# Substitutions in a nanobody against epoxyqueuosine reductase

The target is epoxyqueuosine reductase from Chloroflexota, possibly a single domain of it.

Target sequence: MKRAKRGGYLRNVAVALGNSGEPAAVRVLQGALESDPEPLVRGHSAWALGKLGTAESRRALDSALYKEKDPQVLAEIQSAFKIR

Starting nanobody, numbered sequentially along the chain: EVQLLESGGGLVQPGGSLRLSCAASGRTDSIIVMGWFRQAPGKGREFVATINYIADSTYYGDSVKGRFTISRDNSKNTAYLQMNSLRAEDTAVYYCAAIVRITGPLIEAESYNYWGQGTQVTVSS

Predicted starting complex, target first:
């Protein structure tokens, strides 16, 4: 079974929560970024946090740099800081 | 092609303070993270503090949080480590380090591309 594209499911989560409350979306995505065992899910979460663009989203991205080991997730976090 | 030079180490009594400096030269515009590590005799390098230039943020090891402050002076390409409430356990050689490309966890020494020579800090009564 194909894995979902990162944009598909994380954009749907970000759009739904963004319309109802950005703090809830940030908390869900931060939890996934910090704790999900799959690098793909952590990377998708980083991308979504970058699109949300709040100060709290950027703090979550920054915090993840200290313990994240997967090179592709690290690349996603760095790219997320550059999303405007 | 980045060079780092630490200064400010010395002998201090418990409870005292020191301020370490790390002067960067060369291609300093490529630096995105500056950090401090320390190594006590017979031990591995321990993460102390990091300043992330992209996020404009700081991060501290648990053993120094609340006592040490990392900062920078962009006009001089210098990072500082203010060390307050020093304890005997803080005795170590302190190393400045820099990242130009993030490829591993920022708490790990292996993630840092450039290193200074180290400066000795000794806390003794």

Every structure and binding outcome here is a computational prediction, and none comes from an experiment.

## Step 1: N113D

What happens when N113D puts a negative charge in the binder's CDR3?

The design ranks about the same, so the starting sequence remains the parent, the best design so far. Neither N113 nor D113 makes steady contact with the target, which probably leaves the charge with little to act on.

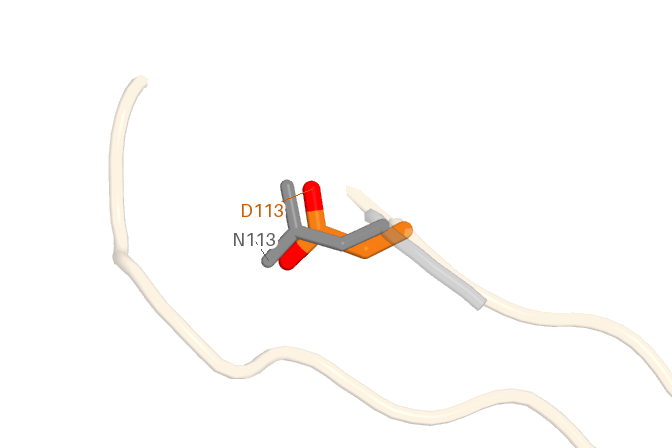
N113D is shown with the old side chain gray and the new one orange; target residues, blue in the close-ups, are too distant to appear here. Here and below, any dashes link polar atoms that lie close in one sampled model; some don't hold up in repeat predictions, and the text doesn't count them.

## Step 2: T50V

How does T50V, which swaps a hydroxyl for a methyl in CDR2, affect the ranking?

It ranks worse and is dropped. Both T50 and V50 rest against the target's Y66, and the variant even gains a hydrogen bond from the binder's S57 to that tyrosine. These contacts do not explain the decline, though the similar shapes of the two side chains suggest that polarity matters here.

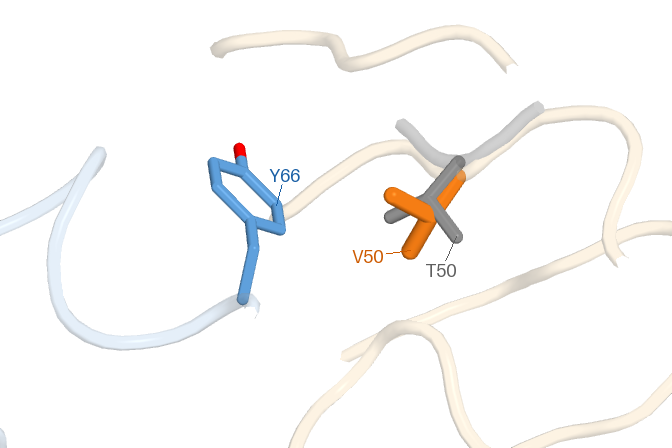
T50V is shown with the target's Y66.

## Step 3: L106V

What follows from shortening a CDR3 side chain with L106V?

The modelled interaction gets much weaker, and the parent stays. L106 lies against the target's L65 and Y66 and forms a backbone-to-backbone hydrogen bond with L65. With valine, the binder cannot be placed reliably. A shorter side chain that branches close to the backbone may fail to fill the space leucine occupies.

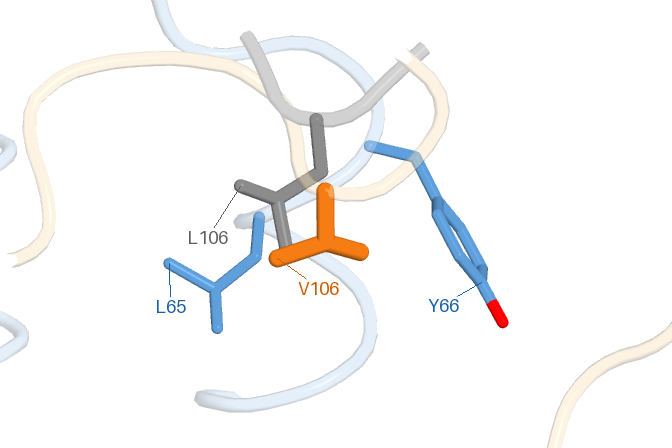
L106V is shown with the target's L65 and Y66.

## Step 4: V33I and S57I

How does the binder fare with two new isoleucines, V33I in CDR1 and S57I in CDR2?

The pair is computed to be favorable, and this design becomes the parent. Position 33 has no steady target contact before or after. At position 57, serine's hydrogen bond to the target's D62 gives way to isoleucine lying along R58, R59 and D62, whose carbon stems can offer a nonpolar surface despite their charged tips.

Elsewhere, the binder's I32 meets the target's Q78 and T50 gains a hydrogen bond to Y66, while A55 loses contact with D62 and I107 with Y66. Broader coverage of the helix is a plausible benefit, but neither substitution can be credited alone.

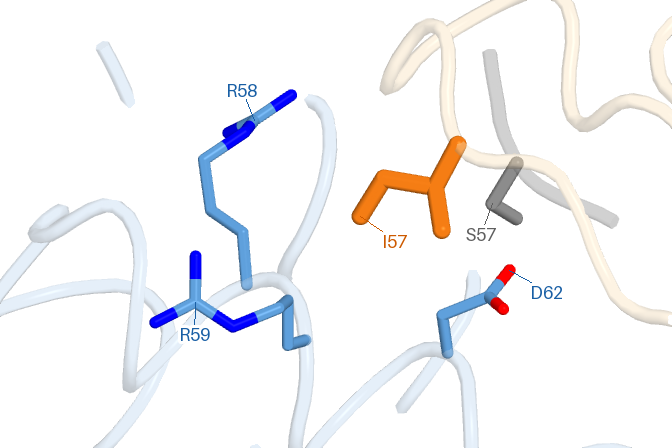
S57I is shown with the target's R58, R59 and D62.

## Step 5: T50D and I107G

What comes of pairing T50D in CDR2 with I107G in CDR3?

The ranking is essentially unchanged, and neither is kept. D50, like T50, touches the target's Y66 and hydrogen-bonds to it. Position 107 only grazes Y66 as either isoleucine or glycine. A small polar residue seems sufficient at 50 and the side chain at 107 dispensable, although opposing effects could be cancelling.

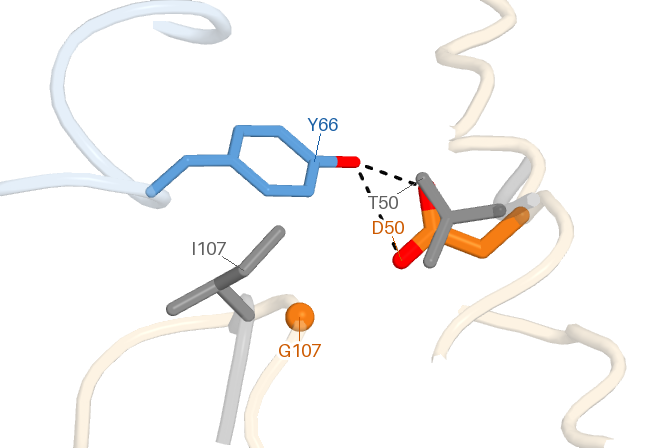
T50D and I107G are shown with the target's Y66.

## Step 6: I102R

What does a long, positively charged side chain do in CDR3 when I102R is made?

This design ranks far lower and is set aside. I102 nestles among the target's L65, L74 and Q78, with a backbone hydrogen bond to Q78. The arginine variant has no dependable predicted arrangement. A patch built around leucines probably suits a compact hydrocarbon much better than a charge that needs water or a partner.

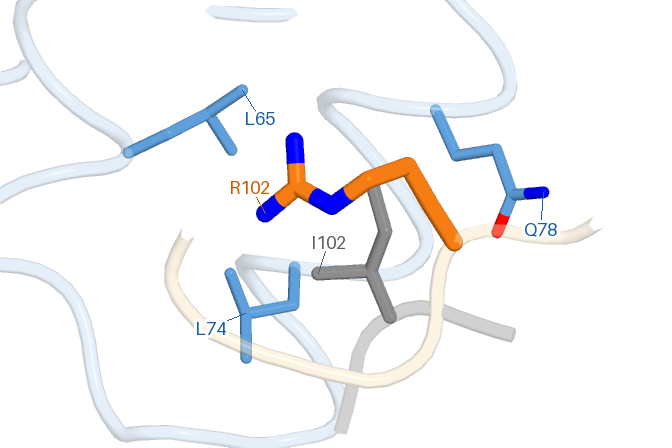
I102R is shown with the target's L65, L74 and Q78.

## Step 7: E108Q

Does removing a negative charge from CDR3 with E108Q make a difference?

The design ranks level with the parent, which is retained. Neither glutamate nor glutamine holds a steady contact with the target, so this charge appears to contribute little.

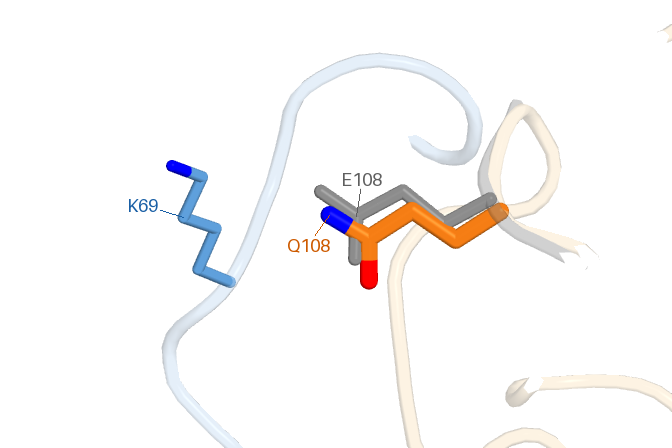
E108Q is shown with the target's K69.

## Step 8: T50M

How does the longer, flexible side chain of T50M fare in CDR2?

It is computed to be strongly unfavorable and is discarded. The parent's T50 sits against the target's Y66 and hydrogen-bonds to it, whereas M50 leaves the binder's placement uncertain. Methionine lacks the hydroxyl and may also crowd the site. Together with the valine and aspartate results, this suggests a preference for small, polar side chains.

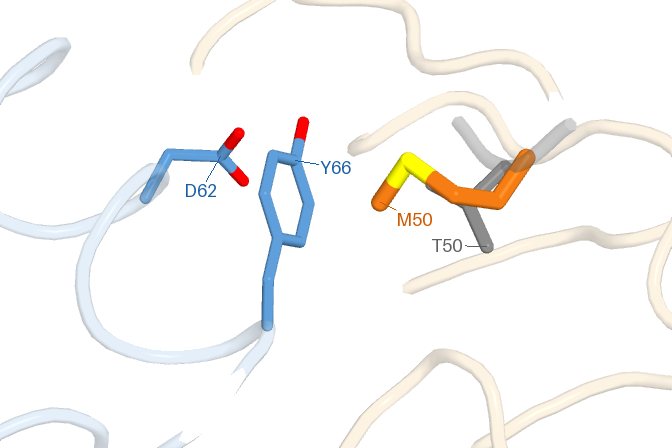
T50M is shown with the target's D62 and Y66.

## Step 9: L106R

What is the effect of L106R, a positive charge in place of a CDR3 leucine?

The modelled interaction gets weaker, so leucine stays. R106 keeps the backbone hydrogen bond and contact with the target's L65, and adds a salt bridge to D62, but it no longer lies against Y66. The binder also loses T50's hydrogen bond to Y66 and A55's contact with F81, while I107 regains contact with Y66. The salt bridge apparently cannot repay the disturbed fit around these aromatic rings.

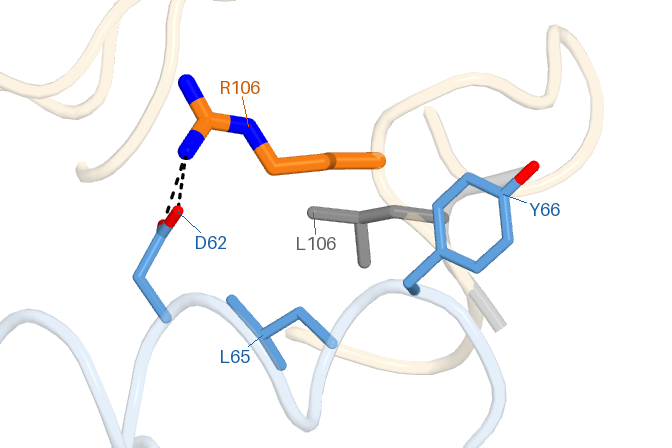
L106R is shown with the target's D62, L65 and Y66.

## Step 10: I54L

Does it matter where a CDR2 side chain branches, as in I54L?

Yes: the design ranks higher and becomes the parent. L54 keeps isoleucine's contact with the target's F81 and adds a backbone hydrogen bond to R58. Since that bond uses the binder's main chain, leucine's role is probably indirect. Moving the branch outward may let the loop settle while keeping a hydrophobic group on the ring.

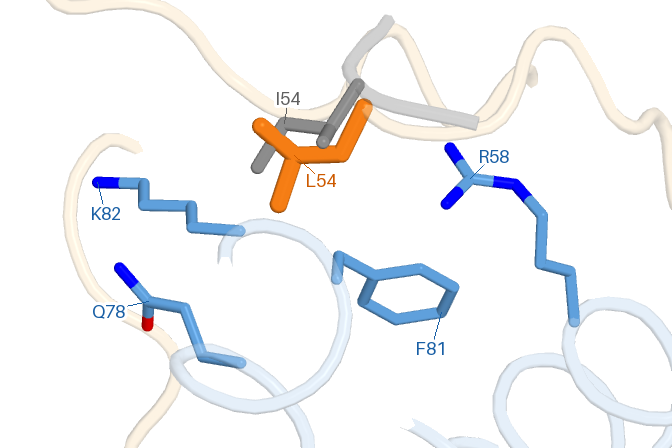
I54L is shown with the target's R58, Q78, F81 and K82.

## Step 11: I32D

What happens when I32D replaces a hydrophobic CDR1 residue with an acidic one?

The modelled interaction gets stronger, and D32 is carried into the new parent. Where I32 simply leans on the target's Q78, D32 hydrogen-bonds to it and forms a salt bridge with K82. A carboxylate is a natural match for an amide and a lysine, which likely explains the gain.

The binder's L54 now also touches K82, and V100 makes a backbone hydrogen bond to Q78. Its F47 and T50 no longer rest against the target's Y66, although T50 keeps its hydrogen bond.

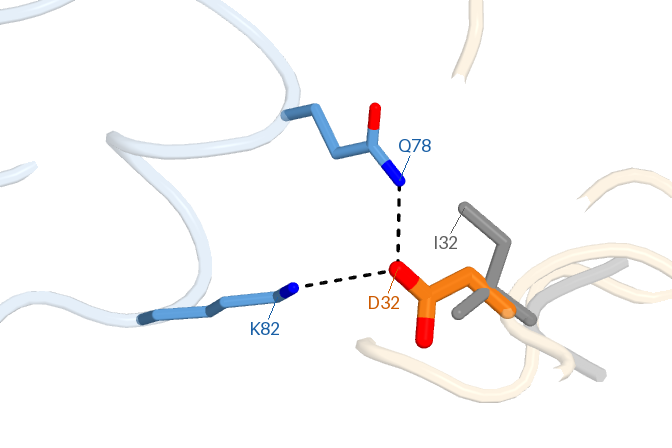
I32D is shown with the target's Q78 and K82.

## Step 12: I57V and Y59W

How does CDR2 respond when I57V shrinks one side chain and Y59W enlarges another?

The design ranks far worse, and both substitutions are dropped. In the parent, I57 covers the target's R59 and D62, while the binder's Y59 meets the target's Y66. The variant gives no trustworthy model of the complex. Valine may cover too little or tryptophan may need too much room, and this step cannot separate the two.

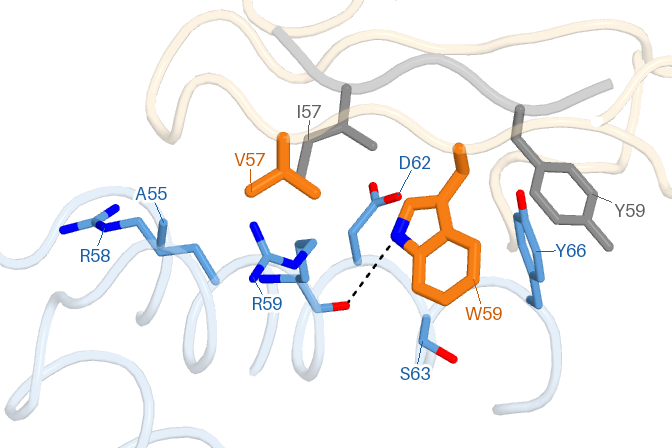
I57V and Y59W are shown with the target's A55, R58, R59, D62, S63 and Y66.

## Step 13: L106D

What does L106D, a short acidic residue in CDR3, do to the prediction?

The result is computed to be highly unfavorable, leaving the parent in place. D106 retains the backbone hydrogen bond and contact with the target's L65, but loses Y66 and brings its negative charge close to the target's D62. The binder's T50 also loses its hydrogen bond to Y66.

Repulsion probably adds to the cost of losing the hydrophobic fit. With valine and arginine also ranking lower, the site seems to need leucine's shape as well as its nonpolar character.

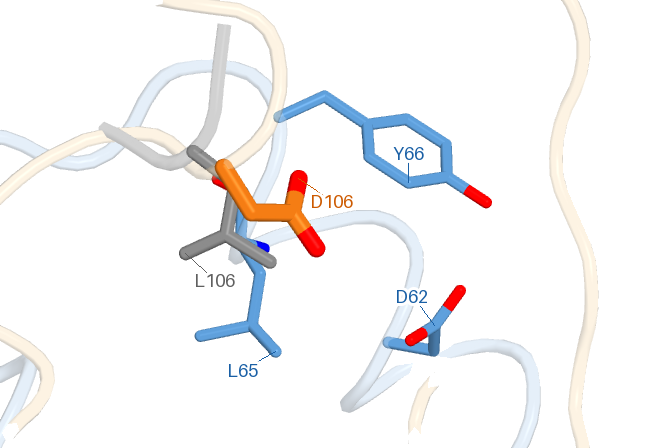
L106D is shown with the target's D62, L65 and Y66.

## Step 14: I57L

How does I57L, another exchange of isomers in CDR2, compare with the parent?

The two rank about equally, and I57 is kept. Leucine lies along the target's R59 and D62 just as isoleucine does, suggesting that this surface accepts either branching pattern at this size.

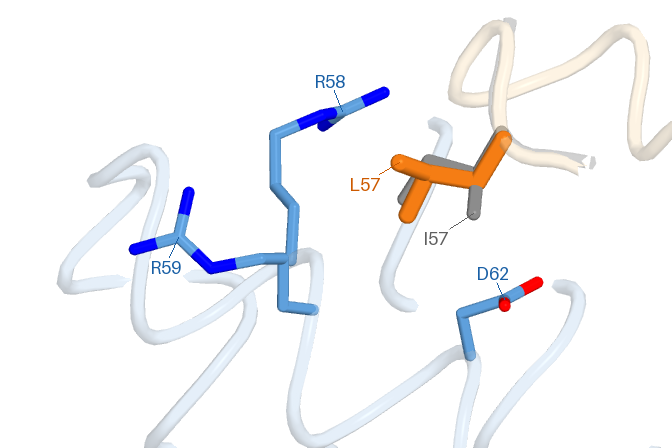
I57L is shown with the target's R58, R59 and D62.

## Step 15: P105V

What changes when P105V removes a proline ring from CDR3?

The ranking hardly moves, so the parent stands. P105 touches K69 in a target loop, and V105 touches both K69 and Y66. Proline's rigidity does not appear essential, and the added contact brings no clear predicted benefit.

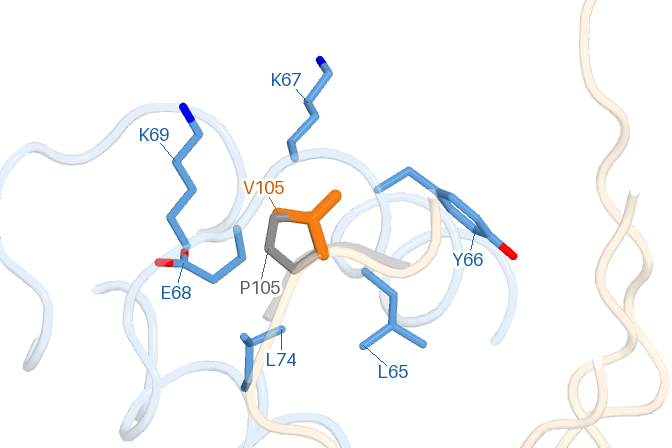
P105V is shown with the target's L65, Y66, K67, E68, K69 and L74.

## Step 16: Y59H

How does a smaller aromatic ring, introduced by Y59H, perform in CDR2?

It is computed to be roughly neutral and is not adopted. H59 rests against the target's Y66 as the binder's tyrosine does. The smaller ring seems to offer enough surface, with no evident need for tyrosine's hydroxyl.

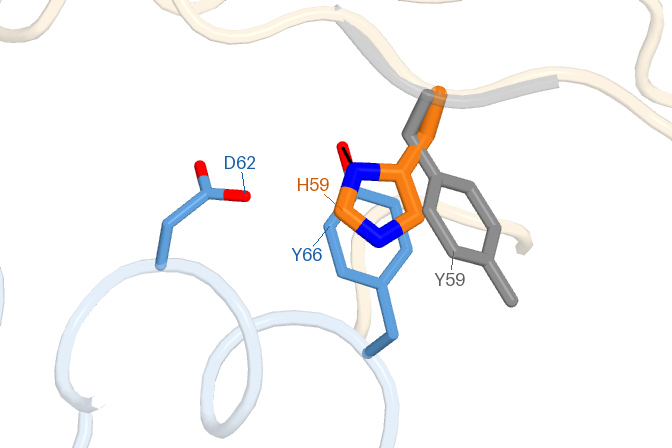
Y59H is shown with the target's D62 and Y66.

## The resulting design

The best design is the one from step 11, carrying I32D, V33I, I54L and S57I. It ranks far higher than the starting nanobody, and its interface is predicted with confidence.

Final sequence: EVQLLESGGGLVQPGGSLRLSCAASGRTDSIDIMGWFRQAPGKGREFVATINYLADITYYGDSVKGRFTISRDNSKNTAYLQMNSLRAEDTAVYYCAAIVRITGPLIEAESYNYWGQGTQVTVSS

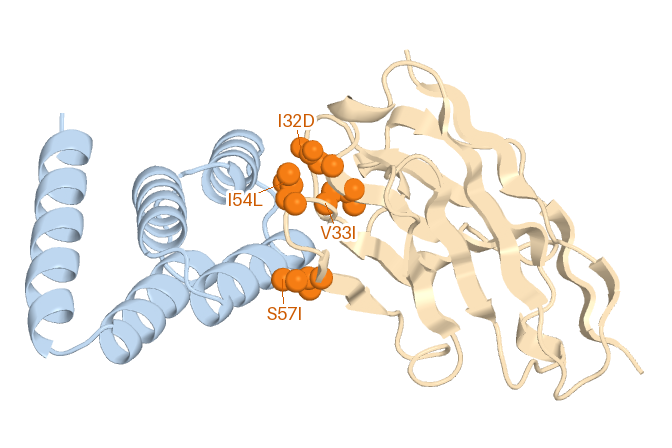
The whole final complex is shown with the target pale blue, the binder pale orange and the side chains that differ from the start as orange spheres.

## What this target wants from a binder

The predictions favor hydrophobic CDR3 anchors on a mostly helical target surface. The binder's I102 fits among L65, L74 and Q78, and its L106 lies against L65 and Y66. Backbone hydrogen bonds accompany them, from V100 and I102 to the target's Q78 and from L106 to L65.

In CDR2, the models favor leucine at 54, which joins the binder's A55 on the target's F81, and accept isoleucine or leucine at 57 along R59 and D62. Beside the target's Y66, they favor a small polar residue at binder position 50 and accept tyrosine or histidine at 59. The binder's N52 hydrogen-bonds to D62 but is never varied. In CDR1, aspartate is preferred to isoleucine at 32, facing the target's Q78 and K82.

The tested substitutions at binder positions 105, 107, 108 and 113 make little predicted difference, with 107 changed only as part of a pair. The predictions argue against valine or methionine at 50, the combination of I57V and Y59W, and arginine at 102. They also disfavor shortening L106 or replacing it with a charged residue, even one that forms a salt bridge.